The starting design was an 80-residue minibinder that laid two helices against its target, a DNA-binding transcriptional regulator from Enterobacteriaceae. Every structure and every judgement of binding here came from computation, with no experiment behind it.

Target sequence: MQLIGHNSYEQIRATLLSMIDWNEELRSRIGVMNYIHQRTRISRSVVAEVLAALRKGGYIEMNKGKLVAINRLPSEY

Starting binder sequence: MNEEEEAEELEDEAWDIFLDIIEAYQEKLNKMKKEGMSPEAYKKLEKKLLKFLDEFDRYMEEAEETGDYSAVLKFLKKMQ

Co-folded model of the target and the binder:
């Protein structure tokens, strides 16, 4: 009952939603990929692929690796 | 395990401890907003967080330049 690749997006999504509510000064100084990697067990390459897809689709905005905005997040990807 | 792999493990340890401390600060700030703590108390805690972030950046830059993570780990463990 391991659904590892199946739940990767959900874990990344949950982590992104938690970050956007942080104090603005803090959020602007913490790298999104590193935070997600450290708090999940998802490899940096998979996290980077998911983040790139979310940026390309216009769902999130990032600047220099920091989370700027979440416009909307799909429930599944 | 070679020296590069050991440095990566120590760097990961430093990031884990740092993020634990950050999340504790963030939880305190959220509680203050929710419970209506004075703006002065909130700003004081926020200032301590920003100072901690500046110190972490400086220690981490030094560790990356030297390959020696002992100073940043000592700093972080003292802050826990």
């Amino acid at each position: 009952m391991q659904l590892i690749g199946h739940n990767s997006y959900e874990q990344i999504r949950a982590t992104l939603l938690s970050m956007i509510d942080w104090n603005e000064e803090l959020r602007s100084r913490i790298g999104v990929m590193n935070y997600i990697h450290q708090r999940t067990r998802i490899s940096r390459s998979v996290v980077a692929e998911v983040l790139a897809a979310l940026r390309k689709g216009g769902y999130i905005e990032m600047n220099k690796g920091k989370l700027v905005a979440i416009n909307r997040l799909p429930s599944e990807y | 395990m070679n020296e590069e792999e050991e440095a990566e493990e120590l760097e990961d340890e430093a990031w884990d401890i740092f993020l634990d401390i950050i999340e504790a600060y963030q939880e305190k700030l959220n509680k203050m907003k929710k419970e209506g703590m004075s703006p002065e108390a909130y700003k004081k805690l926020e200032k301590k967080l920003l100072k901690f972030l500046d110190e972490f950046d400086r220690y981490m830059e030094e560790a990356e330049e030297t390959g020696d993570y002992s100073a940043v780990l000592k700093f972080l463990k003292k802050m826990q």

The binder's first helix ran past the target's Gln38, Arg39 and Tyr35, over Ile30 and Leu26, and on to Trp22 and Asn23. Its second helix met the target's Asn23, Glu25, Leu26 and Arg29. Hydrophobic side chains filled the middle of the interface, and acidic ones paired with the target's arginines on either side. Each round made one or more swaps in the template, meaning the best design so far, and was compared with it.

We began with D20A, a change in the binder that decreased its predicted affinity for the target. Asp20, on the first helix, had formed a salt bridge with the target's Arg39. Alanine, short and uncharged, made no lasting contact. Since this was the only swap, the likely lesson was that Arg39 benefited from an acidic partner at this position. The template stayed as it was.

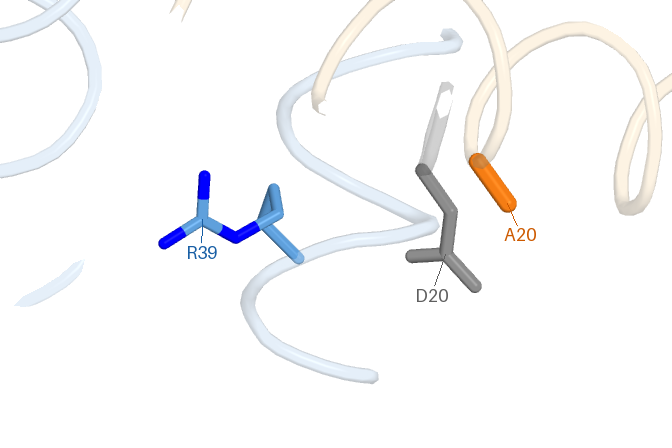
The D20A swap beside the target's Arg39, with the old side chain in gray, the new one in orange and the target in blue. Dashes in these pictures mark polar contacts in a single prediction; the description keeps to bonds found in a majority of the models.

Round two tried L29F/D54N, and with it the target was expected to be held more weakly. On the first helix, Phe29 rested against the target's Asn23 just as leucine had. On the second, Asn54 offered the target's Arg29 only a hydrogen bond where aspartate had made a salt bridge, and the binder's Leu53 lost its packing on the target's Leu26. Giving up the charge was a plausible cause, but the swaps could not be judged separately. Neither was kept.

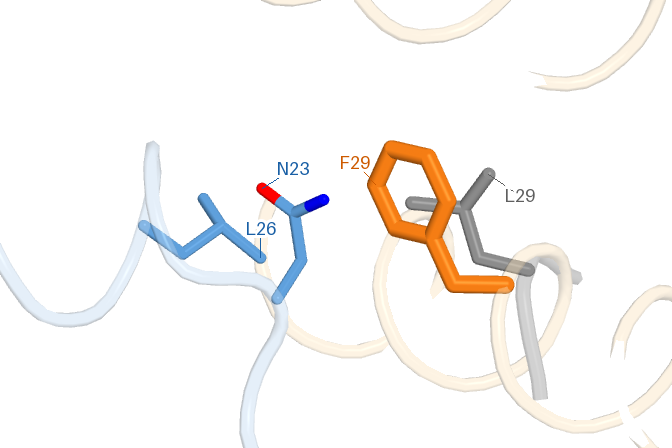
The L29F swap, shown with the target's Asn23 and Leu26.

Variant W15T came next and behaved in the model as a compromised binder. Trp15, on the first helix, had lain against the target's Gln38. Threonine still touched that residue, and the binder's Asp16 even picked up a salt bridge to the target's Arg39, so the contacts alone did not explain the drop. Perhaps the broad indole ring covered the glutamine in a way that a small side chain could not. Tryptophan stayed.

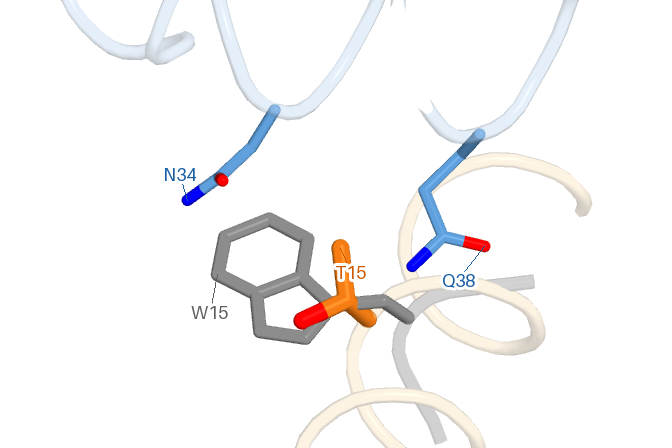
The W15T swap, with the target's Asn34 and Gln38.

Round four brought F18Y/I22F, by the model's reckoning a far weaker binder than the template. In the middle of the first helix, Phe18 had packed against the target's Ile30, and Ile22 against its Leu26. The variant could not be placed reliably on the target, so there were no new contacts to read. A hydroxyl on a hydrophobic patch or a ring in the space of an isoleucine could each have caused trouble. Both swaps were dropped.

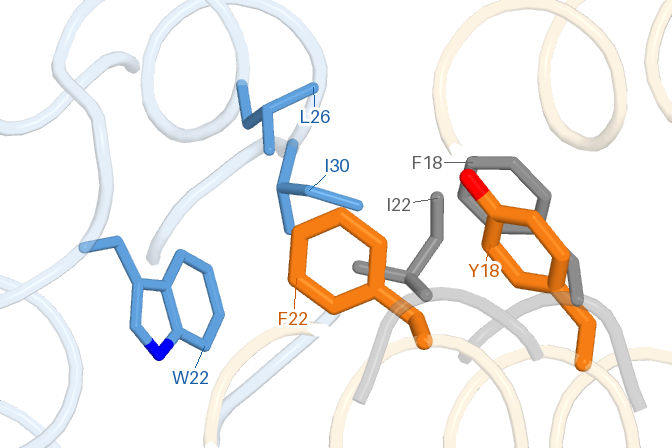
The F18Y/I22F swaps, with the target's Trp22, Leu26 and Ile30.

For D16N/E46Q, the computed verdict was reduced binding. Each swap turned an acid into its amide. Asp16, on the first helix, had only grazed the target's Gln38 and Arg39, and asparagine gained a hydrogen bond to Arg39. Glu46, on the second helix, had hydrogen-bonded to the target's Asn23, whereas glutamine merely brushed Asn23 and Glu25. The bond lost may have mattered more than the bond gained, as a carboxylate is generally a stronger acceptor than an amide. We kept the template.

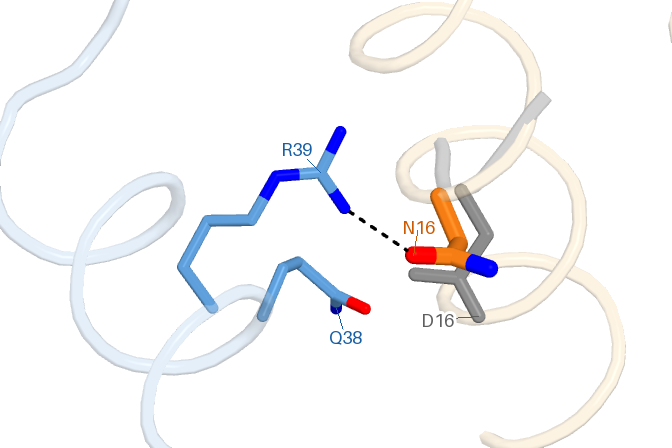
The D16N swap beside the target's Gln38 and Arg39.

In round six, L19E/L50F sharply decreased the binder's predicted affinity. Leu19, on the first helix, had nestled against the target's Tyr35, Gln38 and Arg39, with a backbone hydrogen bond to Arg39 as well. Leu50, on the second, had leaned on the target's Glu25. No trustworthy complex emerged for the variant. Burying a charge at 19 could have been costly even with an arginine nearby, though the ring at 50 might equally have been responsible. Both were set aside.

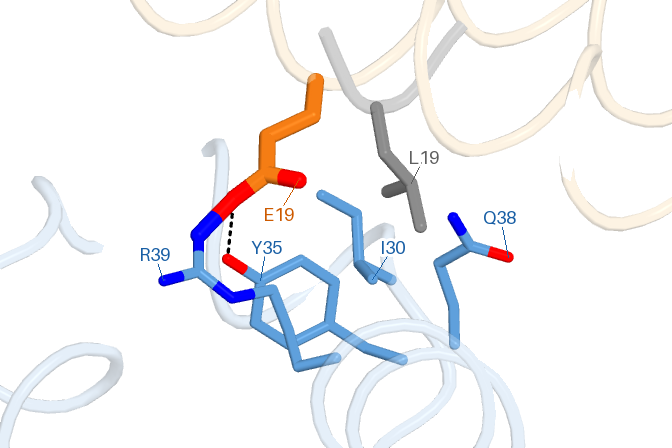
The L19E swap among the target's Ile30, Tyr35, Gln38 and Arg39.

Then came E23I/D57W, which was expected to hold the target much more weakly. The binder's Glu23 had packed on and hydrogen-bonded to the target's Tyr35 while forming a salt bridge with its Arg39. Across the interface, the binder's Asp57 had paired with the target's Arg29. The model found no convincing placement for this variant. Putting hydrophobic side chains in place of acids on both flanks probably left the arginines poorly served, and the template was retained.

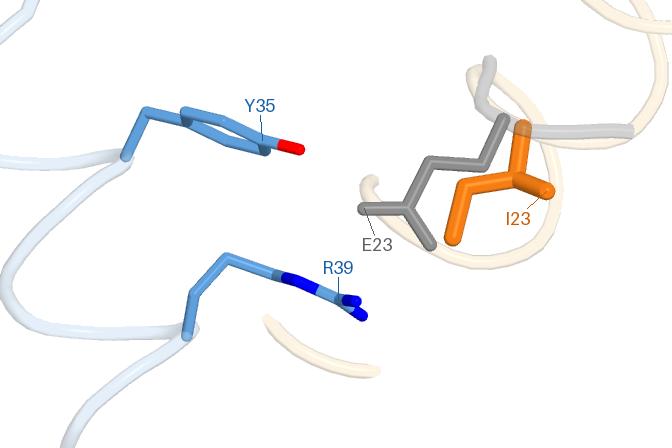
The E23I swap, with the target's Tyr35 and Arg39.

Variant E46S/D54W, in round eight, was modelled as a severely compromised binder. Both swaps lay on the second helix, where Glu46 had bonded to the target's Asn23 and Asp54 to its Arg29. Again the binding arrangement was too uncertain to interpret. Serine was probably too short to stand in for glutamate, and tryptophan brought bulk without charge. Each of these acids had now been replaced in two unsuccessful variants, though never alone, and both stayed.

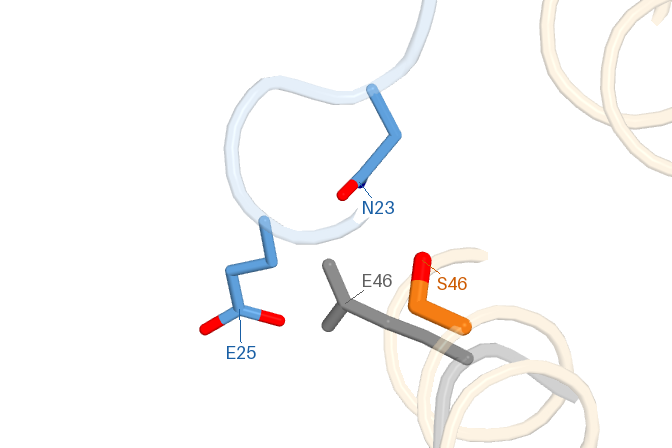
The E46S swap, with the target's Asn23 and Glu25.

By the model's reckoning, the next variant, D12S/D57E, was a stronger binder than the template. Ser12, early in the first helix, hydrogen-bonded to the target's Gln38 as aspartate had. Glu57, on the second helix, preserved the salt bridge to the target's Arg29. With the same kinds of contact before and after, the gain had no obvious explanation. Glutamate's extra reach or serine's small neutral hydroxyl may have fitted better. The pair was carried forward as the new template.

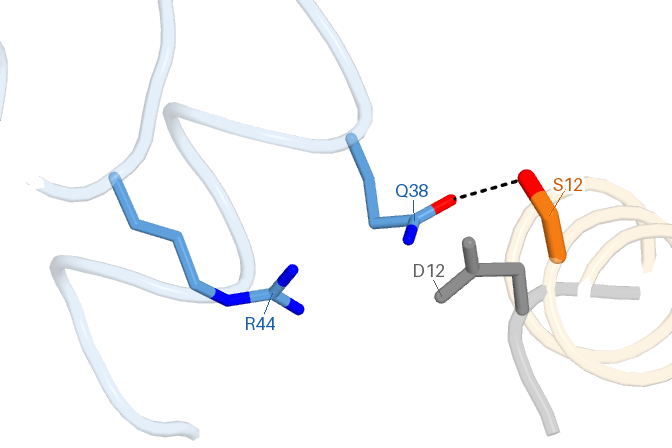
The D12S swap, with the target's Gln38 and Arg44.

Round ten tested L49F, and the predicted verdict was greatly reduced binding. Leu49, on the second helix, had packed against the target's Leu26. Phenylalanine did so too, but the neighboring binder residue, Leu50, lost touch with the target's Glu25. That small change hardly accounted for so large a drop. One inference was that the space was snug and the rigid ring disturbed how the helix sat. Leucine was retained.

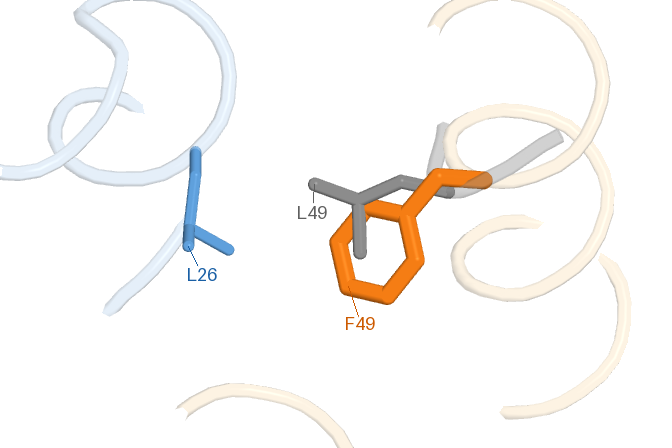
The L49F swap against the target's Leu26.

The L29F/L50R change that followed increased the binder's predicted affinity. Phe29 kept leucine's contact with the target's Asn23. Arg50 still packed along the target's Glu25 and added a salt bridge to it, a natural use of a long side chain with a positive tip. The binder's Glu46 and Leu49 also came to rest on Glu25, and its Gln26 on the target's Leu26, while the binder's Leu19 lost its backbone hydrogen bond to Arg39.

The new charge pair was the most appealing explanation, although no variant isolated it. The result also suggested that Phe29 was tolerable and that D54N had been the liability in round two. L29F/L50R joined the template.

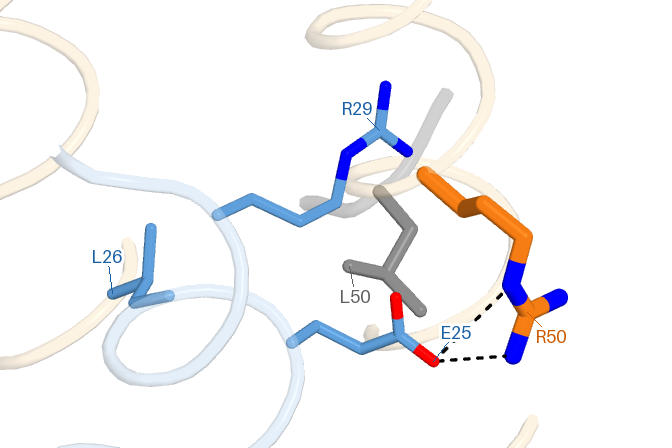
The L50R swap, with the target's Glu25, Leu26 and Arg29.

With F18E, in round twelve, the target was expected to be held more weakly. The binder's Phe18 had covered the target's Ile30, which glutamate scarcely reached. The binder's Ser12 lost a backbone hydrogen bond to the target's Gln38, Asp16 lost a hydrogen bond it had by then formed to the same residue, and Arg50 stopped packing on Glu25. Leu19 regained its backbone bond to Arg39, evidently without making up the difference. Ile30 appeared to need a nonpolar partner, and phenylalanine stayed.

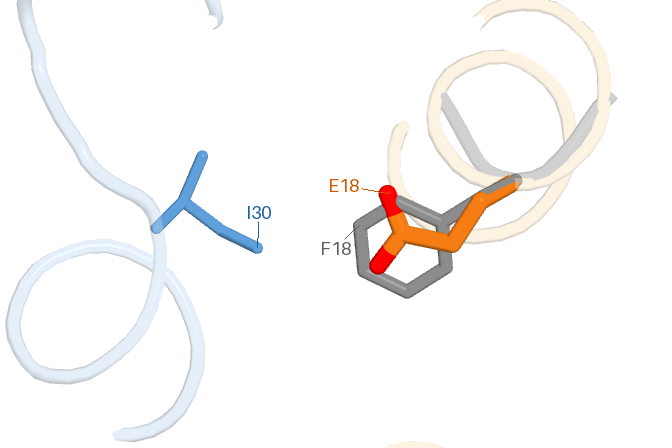
The F18E swap beside the target's Ile30.

Variant L19Y behaved in the model as an improved binder. Leucine had packed against the target's Tyr35, Gln38 and Arg39. Tyrosine kept all of that, extended the packing to the target's Asn34, and hydrogen-bonded both to Asn34 and to the backbone of Tyr35. This swap stood alone, so it earned the credit. The site seemed to suit a ring that could fill it and also present a polar tip to the surrounding groups. Tyr19 went into the template.

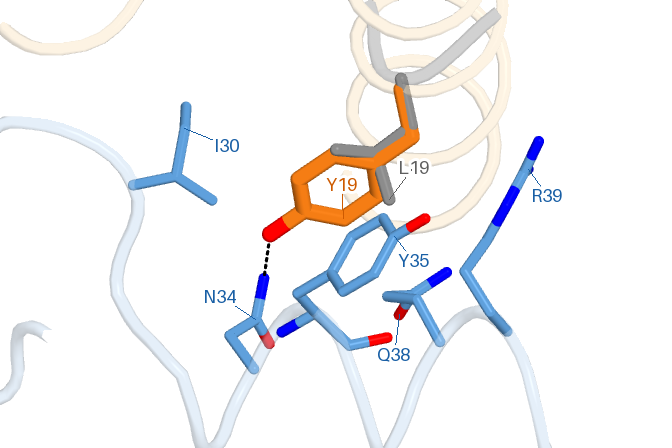
The L19Y swap among the target's Ile30, Asn34, Tyr35, Gln38 and Arg39.

Round fourteen made I22K/L49I, which the model reckoned a much weaker binder. In the template, the binder's Ile22 sat among the target's Trp22, Leu26 and Ile30, and its Leu49 lay against the target's Glu25 and Leu26. The variant yielded no dependable bound structure. Lysine would have carried a charge into a hydrophobic cluster, and isoleucine, branching closer to the backbone, might not have filled leucine's place. Neither swap was adopted.

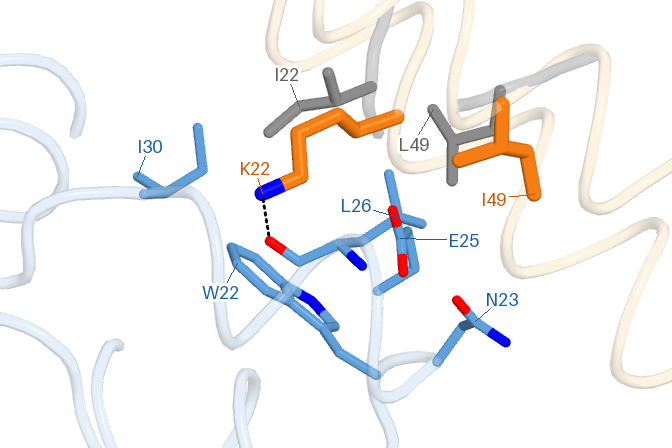
The I22K/L49I swaps, with the target's Trp22, Asn23, Glu25, Leu26 and Ile30.

The computed verdict on I22L/E57V was reduced binding. The binder's Leu22 still met the target's Leu26 and Ile30 but no longer its Trp22, and Val57 gave up the salt bridge to the target's Arg29 with nothing in return. The binder's Glu23 and Phe29 gained packing on the target's Trp22 and Leu26, respectively. However, Phe18 came off Ile30, and Tyr19 lost both its packing on Arg39 and its bond to the Tyr35 backbone. The altered shape, the missing charge or both could have been responsible, and the template stood.

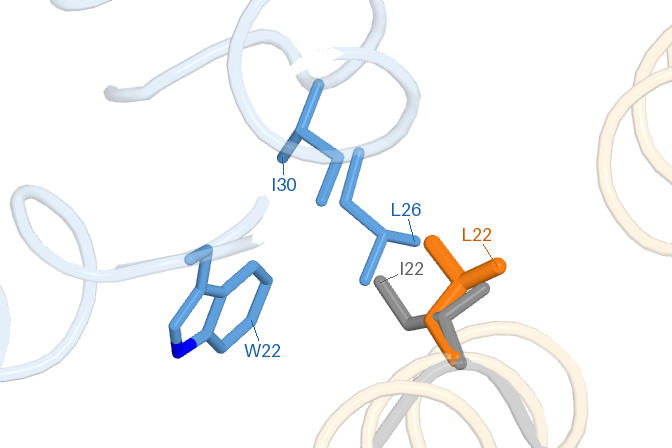
The I22L swap, with the target's Trp22, Leu26 and Ile30.

In round sixteen, Y19F/E23W greatly decreased the binder's predicted affinity. Phe19 packed against the target's Ile30, Asn34, Tyr35 and Gln38, but made none of tyrosine's hydrogen bonds. The binder's Trp23 simply lay on the target's Arg39, where glutamate had formed a salt bridge to it and a hydrogen bond to Tyr35. The binder's Asp20 also let go of Arg39, and Ser12 lost its bonds to Gln38. Packing apparently could not replace this polar network, so both swaps were discarded.

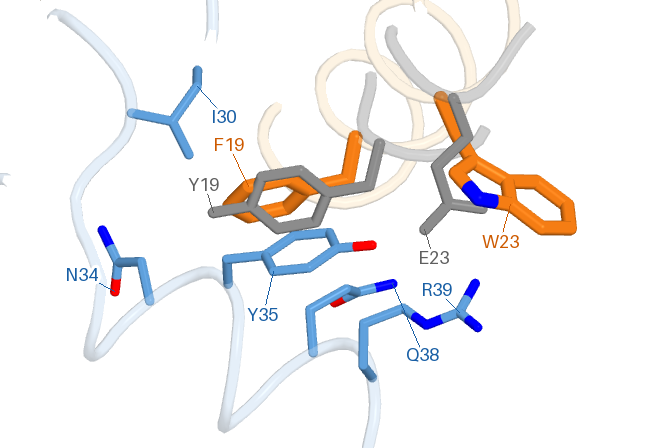
The Y19F/E23W swaps, with the target's Ile30, Asn34, Tyr35, Gln38 and Arg39.

With F18K/I22Y, the target was expected to be held far more weakly. The binder's Lys18 made no consistent contact where phenylalanine had covered the target's Ile30, while Tyr22 touched the same Trp22, Leu26 and Ile30 as isoleucine had. The binder's Tyr19 gained packing on Ile30 and a backbone bond to Arg39, and Phe29 reached the target's Leu26. Yet Tyr19 lost its bond to the Tyr35 backbone, and Ser12 and Asp16 each lost a bond to the target's Gln38. A charge at 18 and extra bulk at 22 may together have shifted the first helix. Neither was kept.

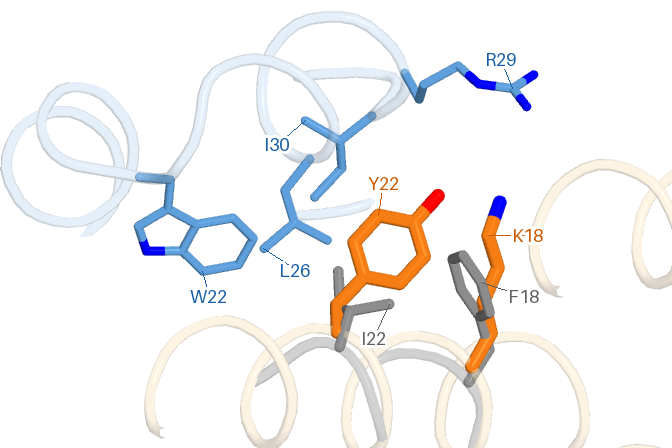
The F18K/I22Y swaps, with the target's Trp22, Leu26, Arg29 and Ile30.

The best design overall was therefore the template from round thirteen, carrying D12S/L19Y/L29F/L50R/D57E. It was predicted to bind far better than the starting design, with a confidently modelled interface.

Its sequence was: MNEEEEAEELESEAWDIFYDIIEAYQEKFNKMKKEGMSPEAYKKLEKKLRKFLDEFERYMEEAEETGDYSAVLKFLKKMQ

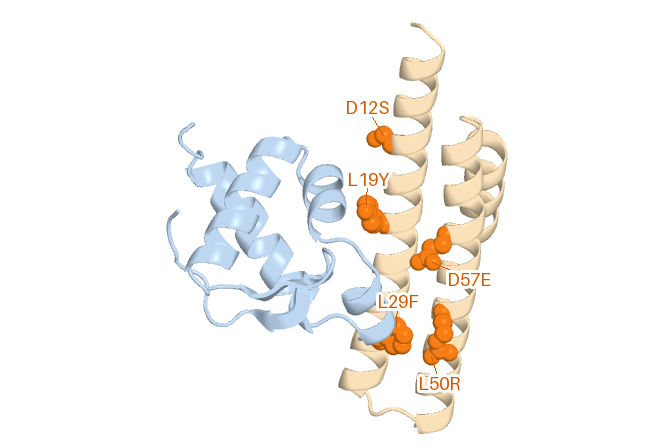
The whole final complex, with the target in pale blue, the binder in pale orange and the side chains that differ from the start as orange spheres.

So what did this target want from a binder? At the center, the predictions favored closely fitted hydrophobic side chains over the target's Trp22, Leu26 and Ile30, supplied by the binder's Phe18, Ile22 and Leu49. They favored tyrosine at binder position 19, packing and hydrogen-bonding around the target's Asn34 and Tyr35, and tryptophan at 15 against its Gln38.

Around that center they favored complementary charges: the binder's Asp20 and Glu23 for the target's Arg39, Asp54 and Glu57 for its Arg29, and Arg50 for its Glu25. The binder's Ser12 and Glu46 supplied hydrogen bonds to the target's Gln38 and Asn23. Apart from Asp20, the evidence for these charged and polar choices came from paired swaps and was less direct. What the predictions advised against was putting charge into the hydrophobic center, enlarging or reshaping the side chains at binder positions 22 and 49, and stripping away the acids that faced the target's arginines.